User: What chemical problem does this site on a bacterial MerR family transcriptional regulator pose for a minibinder?

Target: MKTVNEVSKIAGISVRTLQYYDRIGLLKPTDYSDAGYRLYSDADVKQLQYILLFRELEFPLKEIKAIVHSKKFDEAEAVDQQITLLSLKRDRLEALLNFAKRIKSSGGTYMDFTVFDTGKIDDYARQA

Starting binder: PLELFDDPEYRRLLDAEDAADASEDVDLDDSLRRVLALQGQIIAFFERHGAPELVEEYYRRPR

Predicted starting complex, target first:
């Protein structure tokens, strides 16, 4: 079992964030110490990893809560979704990088607004 | 010293943090952002008063 301070150090998030996650029912500790500190199991820390990956993908906390508490929640499916979304975001970033390089090499005259379209990422996130 | 938990500045910051936390609006991300900003001010309050060790006690208080 890990204390809230230990989890905070490992995950790189504040103790207050973990307290907030408990209060809103996103991530509840498995137990409490005699002094009243939150205690997290290895399973709780693993769940936190999925939550943090969705946060990196810019999912709202309300949506993350709905996903991880769904009766149909499957960890393998969640990771597959996260991999797909990360791959789409990487591809978009690479396209934006190449666009910026094209602007630089053209002396600022090249134009292409289609690189700002997020529809592909948004469509996939909606299906999940 | 423990008297800092009775300081009017601390009480105002804590009350603001609790109000932001207690918000049941549809934007949990905005509520978290407000709570963390106020936490930062509370931590700075303890540091300014030479009592950074009291941050642990601040975390222990019921919420």
């Amino acid at each position: 079992m890990k204390t809230v301070n230990e989890v905070s150090k490992i995950a790189g998030i504040s103790v207050r964030t973990l307290q907030y996650y408990d209060r809103i029912g996103l991530l509840k500790p498995t137990d409490y110490s005699d002094a009243g500190y939150r205690l997290y199991s290895d399973a709780d820390v693993k769940q936190l990893q999925y939550i943090l990956l969705f946060r990196e993908l810019e999912f709202p906390l309300k949506e993350i809560k709905a996903i991880v508490h769904s009766k149909k929640f499957d960890e393998a499916e969640a990771v597959d979704q996260q991999i797909t979304l990360l791959s789409l975001k990487r591809d978009r970033l690479e396209a934006l990088l190449n666009f910026a390089k094209r602007i630089k090499s053209s002396g600022g005259t090249y134009m292409d607004f289609t690189v700002f379209d997020t529809g592909k990422i948004d469509d996939y996130a909606r299906q999940a | 010293p423990l008297e800092l938990f009775d300081d009017p500045e601390y009480r105002r910051l804590l009350d603001a943090e609790d109000a932001a936390d207690a918000s049941e609006d549809v934007d949990l991300d905005d509520s978290l952002r407000r709570v963390l900003a106020l936490q930062g001010q509370i931590i700075a309050f303890f540091e300014r008063h030479g009592a950074p060790e009291l941050v642990e006690e601040y975390y222990r208080r019921p919420r």

Expert: The site mixes positive charges (R16, R23, R55, K62) with aromatic and aliphatic side chains (Y20, L61). A binder has to cover the greasy parts without stranding the charges. Every structure and binding effect here is computed, not measured.

User: Taking the starting binder as the incumbent, what do D21L, L28D and V35I do together?

Expert: The mutant ranks far lower and cannot be placed reliably. Binder D21 forms salt bridges with target R16 and R23, which leucine cannot. L28D puts charge where leucine meets target I24 and L61, while V35I adds bulk against target R16. Any of these could be responsible.

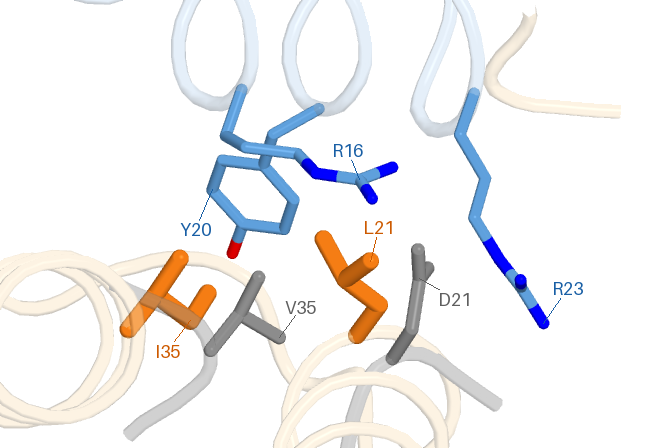
D21L and V35I near target R16, Y20 and R23, with old side chains gray, new ones orange and target residues blue. Throughout, dashed lines are the polar contacts of just the one model drawn; only those that persist from model to model count as bonds in the text.

User: What about D29N, in helix 3?

Expert: Predicted affinity decreases sharply, and the pose becomes uncertain. Binder D29 pairs with target R55 and hydrogen-bonds to the backbone of target L61. Asparagine is similar in size but neutral, so the charge probably matters.

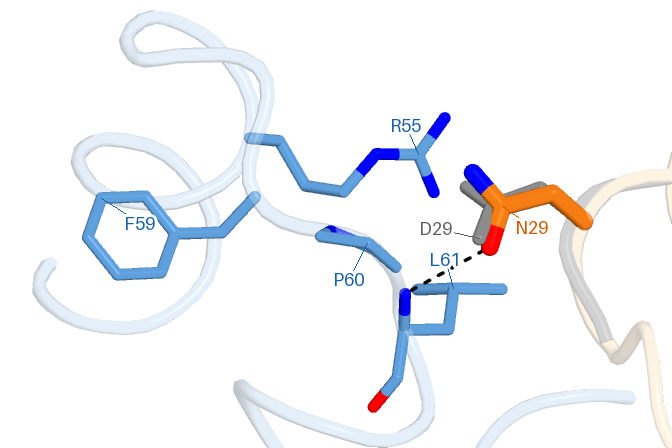
D29N beside target R55 and L61.

User: And D21N, L32M and E56Q?

Expert: This mutant is less likely to bind, by the model, and has no dependable pose. D21N neutralizes a salt-bridging residue, and L32M puts a more flexible chain where leucine rests on target T17, Y20 and L61. Binder E56 has no steady contact to lose. Their effects cannot be separated.

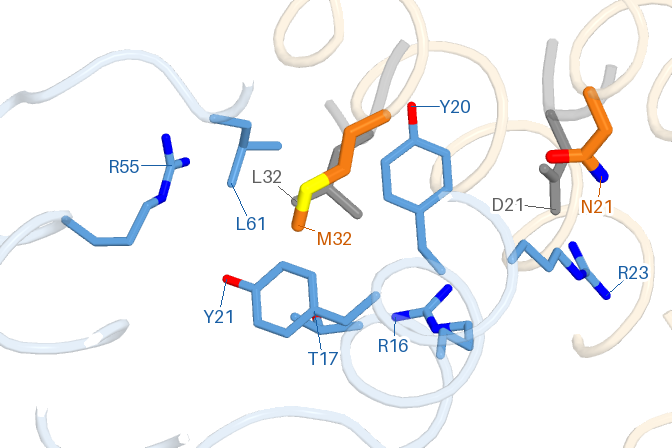
L32M and D21N with target R16, Y20, R23 and L61.

User: How does D29W fare?

Expert: It ranks much lower, with no clear placement. Tryptophan gives up the salt bridge to target R55 and probably crowds target P60 and L61.

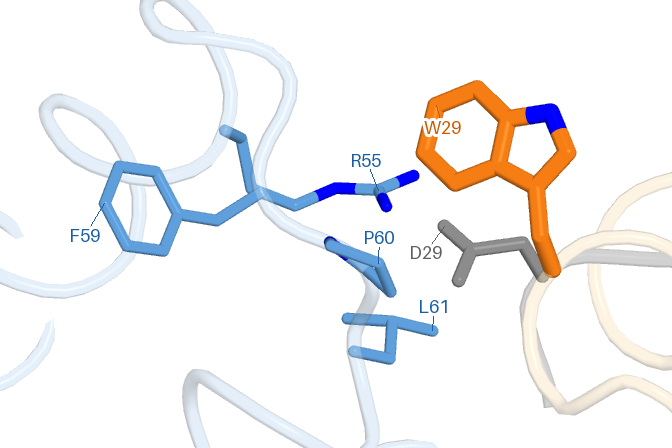
D29W overlaid on the incumbent's pose, near target R55, P60 and L61.

User: And L32G, in the same helix?

Expert: The modelled interaction gets weaker and the pose unreliable. Glycine leaves no side chain to cover target T17, Y20 and L61, and may also loosen the helix.

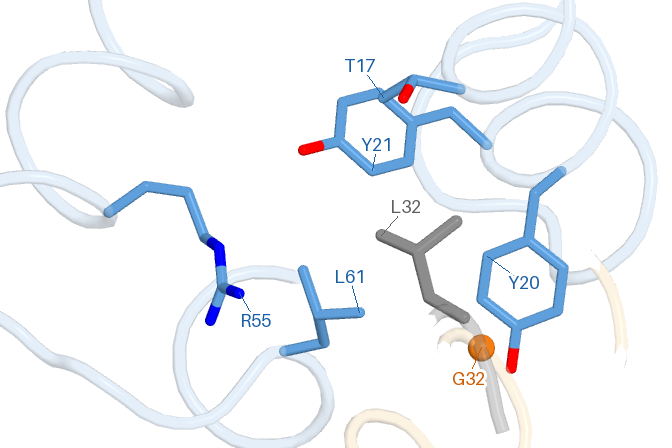
L32G facing target T17, Y20 and L61.

User: What does D29E do?

Expert: It is computed to be unfavorable, though less so than asparagine or tryptophan, and the pose is again uncertain. The charge survives, but an extra methylene may keep the carboxylate from engaging both target R55 and the L61 backbone.

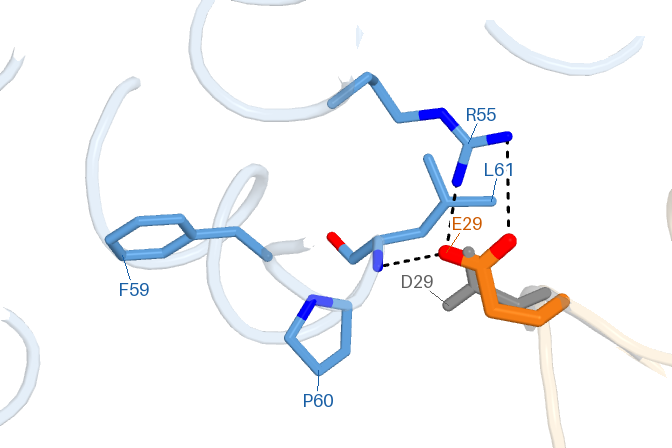
D29E beside target R55 and L61.

User: What about V26T, in the loop before helix 3?

Expert: The rank is essentially unchanged. Valine and threonine both only graze target K62, so the new hydroxyl seems to matter little.

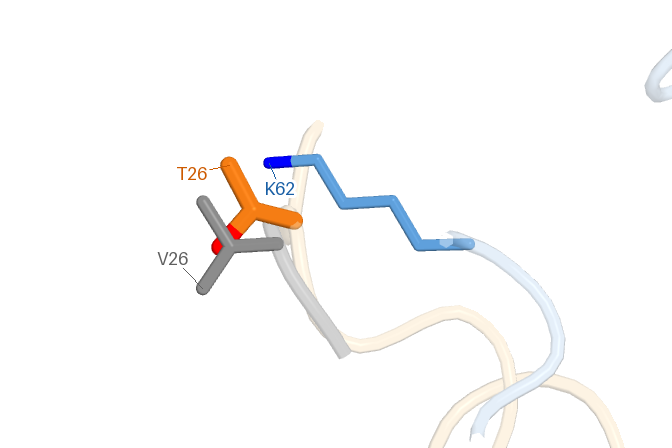
V26T near target K62.

User: And E17D, L36F and Y59E together?

Expert: Predicted affinity decreases, with no trustworthy pose. E17D shortens an acid paired with target R16, and L36F enlarges another neighbor of that arginine. Y59E removes the ring lying against target V15. No single edit can be blamed.

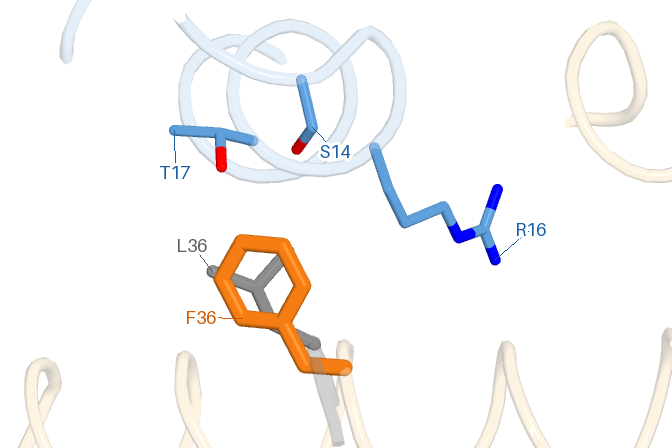
L36F near target S14, R16 and T17.

User: How about R60N, in helix 4?

Expert: It ranks about level with the incumbent. Asparagine touches target Y37 as arginine does, so this contact apparently needs neither length nor charge.

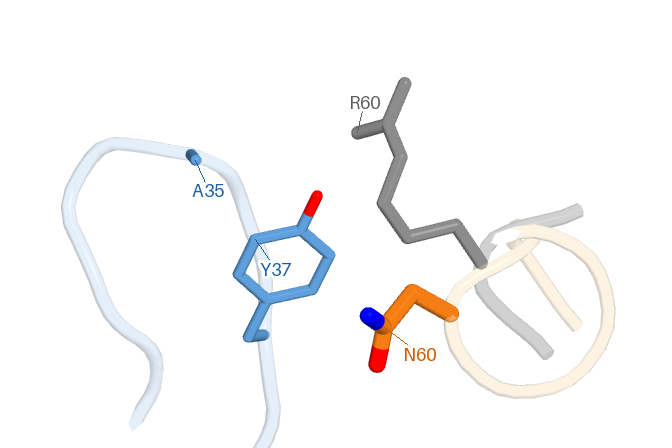
R60N beside target A35 and Y37.

User: What happens with L32W?

Expert: The modelled interaction gets much weaker, and the binder has no settled position. The indole is probably too large for the space leucine fills among target T17, Y20 and L61.

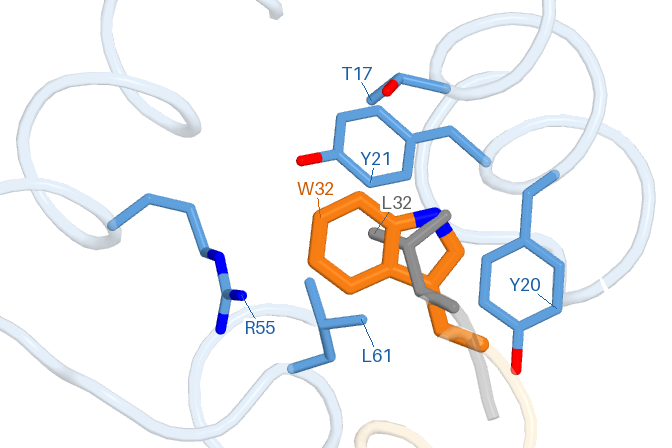
L32W facing target T17, Y20 and L61.

User: And E17D with Q39H and E56P?

Expert: The mutant is far less likely to bind, by the model, and its placement is doubtful. E17D and Q39H both alter contacts with target R16. Binder position 56 has no steady contact, but proline could disrupt helix 4. The cause remains open.

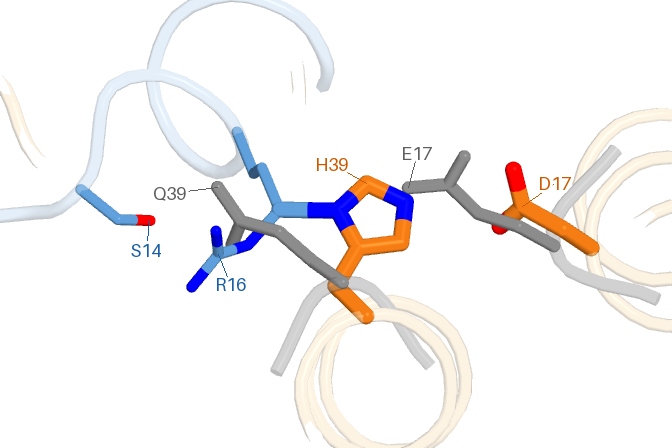
Q39H and E17D near target S14 and R16.

User: What does D18N do, in helix 2?

Expert: It ranks higher and becomes the incumbent. Neither aspartate nor asparagine steadily touches the target here. Binder R63 now leans on target R16, but the contacts offer no clear reason for the gain.

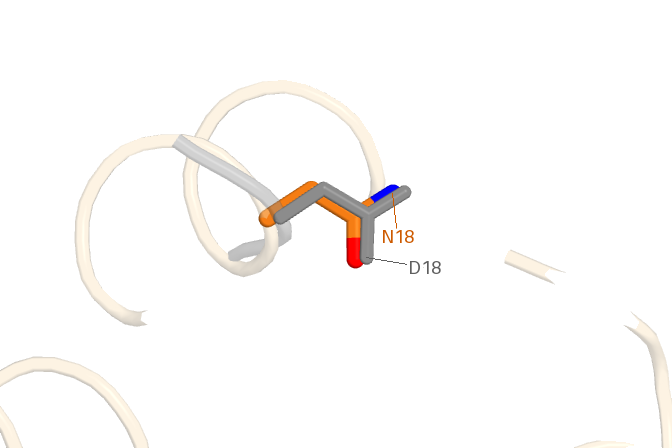
D18N, with no target residue close enough to draw.

User: On that incumbent, what about E17D, L28P and S31A?

Expert: Predicted affinity increases, and all three carry forward. Binder D17 keeps the salt bridge to target R16, though its packing there goes, as does that of binder R63. Binder P28 keeps the backbone hydrogen bond to target Y20 and the contact with L61, but leaves I24 and K62. Binder A31 meets target Y20 as serine does.

Proline and alanine may stabilize the start of helix 3, though no edit is isolated. E17D also appears in two lower-ranking mutants, so it is tolerated at least in this company.

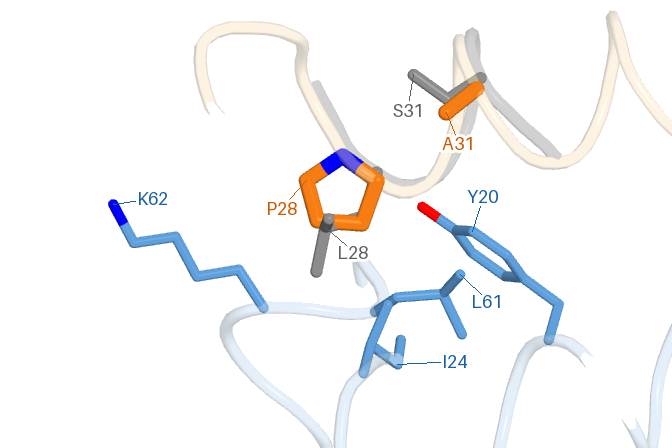
L28P and S31A near target Y20, I24, L61 and K62.

User: How does L32F compare?

Expert: It is computed to be strongly unfavorable. The ring adds target T17 and Y21 to leucine's contacts with Y20 and L61, while binder Q39 gains a hydrogen bond to target S14 and binder R63 touches R16 again. However, binder A31 loses target Y20, and binder L36 loses R16. The added bulk may be shifting helix 3 out of place.

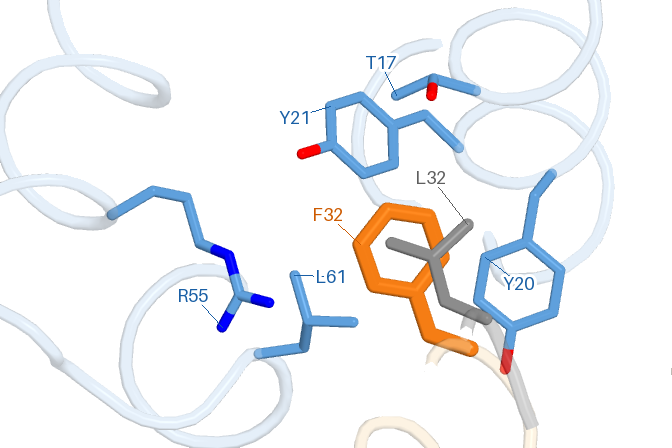
L32F among target T17, Y20, Y21 and L61.

User: And D21N alone?

Expert: The modelled interaction gets far weaker. Asparagine hydrogen-bonds to target R16 and keeps its packing and backbone bond with R23, and binder A22 adds another backbone bond there. Yet both salt bridges vanish, and neutral bonds seem a poor substitute.

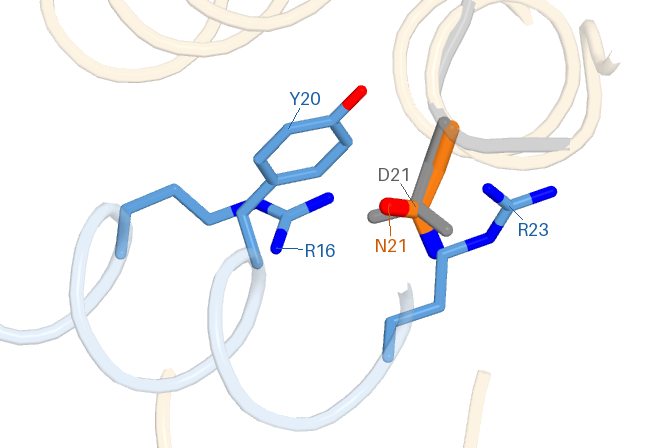
D21N beside target R16, Y20 and R23.

User: What about P28V?

Expert: This mutant ranks far lower and lacks a reliable pose. Binder P28 sits against target L61, its backbone bonded to target Y20. Leucine also holds that bond, so proline is not essential. Valine's branching next to the backbone may fit poorly.

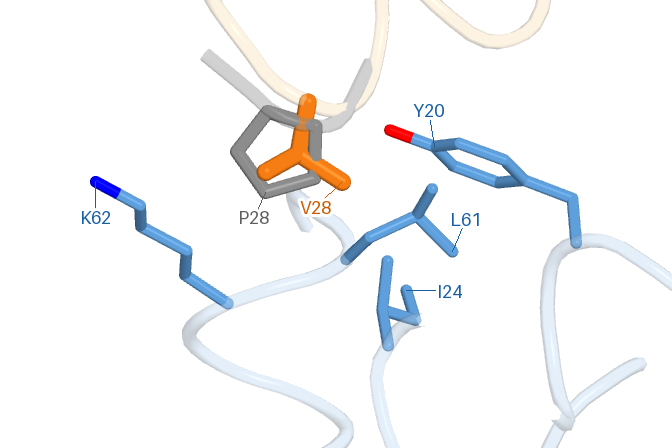
P28V near target Y20 and L61.

User: And D17W, A31I and Q39W?

Expert: Predicted affinity decreases steeply, leaving the pose uncertain. D17W removes a salt bridge to target R16, Q39W adds bulk beside the same arginine, and A31I enlarges the contact facing target Y20. Lost charge and crowding are both plausible.

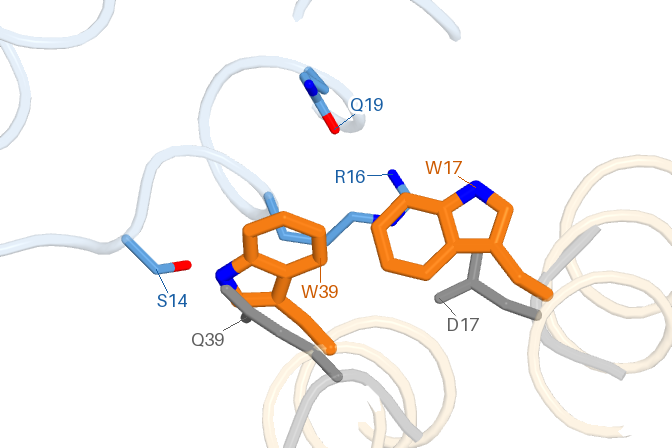
D17W and Q39W overlaid on the incumbent's pose, near target S14, R16 and Q19.

User: What does Q39N do?

Expert: The mutant is much more likely to bind, by the model, and becomes the incumbent. Both amides lie against target R16. The shorter one may fit more neatly, but the contacts do not explain so large a gain.

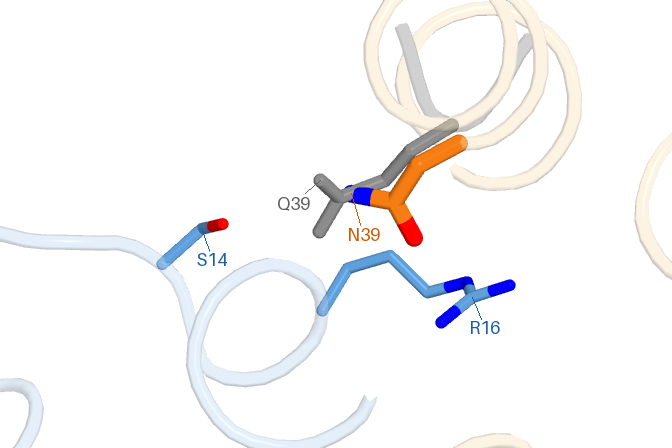
Q39N near target S14 and R16.

User: Which design is best overall, and what does this target want?

Expert: The best carries E17D, D18N, L28P, S31A and Q39N. It ranks far above the start and has a confident predicted interface.

Final binder: PLELFDDPEYRRLLDADNAADASEDVDPDDALRRVLALNGQIIAFFERHGAPELVEEYYRRPR

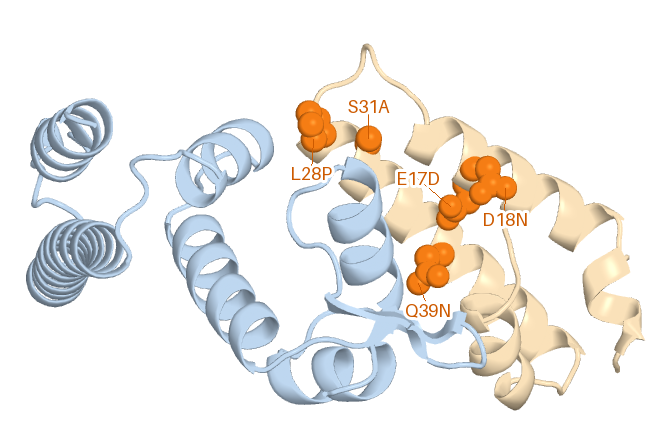
The final complex, with the target pale blue, the binder pale orange and changed side chains as orange spheres.

The predictions favor aspartate at binder position 21, bridging target R16 and R23, and at 29, meeting target R55 and the L61 backbone. Leucine suits binder position 32, against target Y20 and L61, flanked by proline at 28 and alanine at 31, a pair introduced together with D17.

Around target R16, they favor asparagine at binder position 39. An acid at 17, V35, L36 and Y59 also stay in contact there, though none is tested alone. Asparagine is preferred at 18 for unclear reasons, while 26 and 60 tolerate the swaps tried.

The changes to avoid, by these predictions, are neutralizing binder D21 or D29, lengthening D29, putting glycine or an aromatic ring at 32, and placing valine at 28.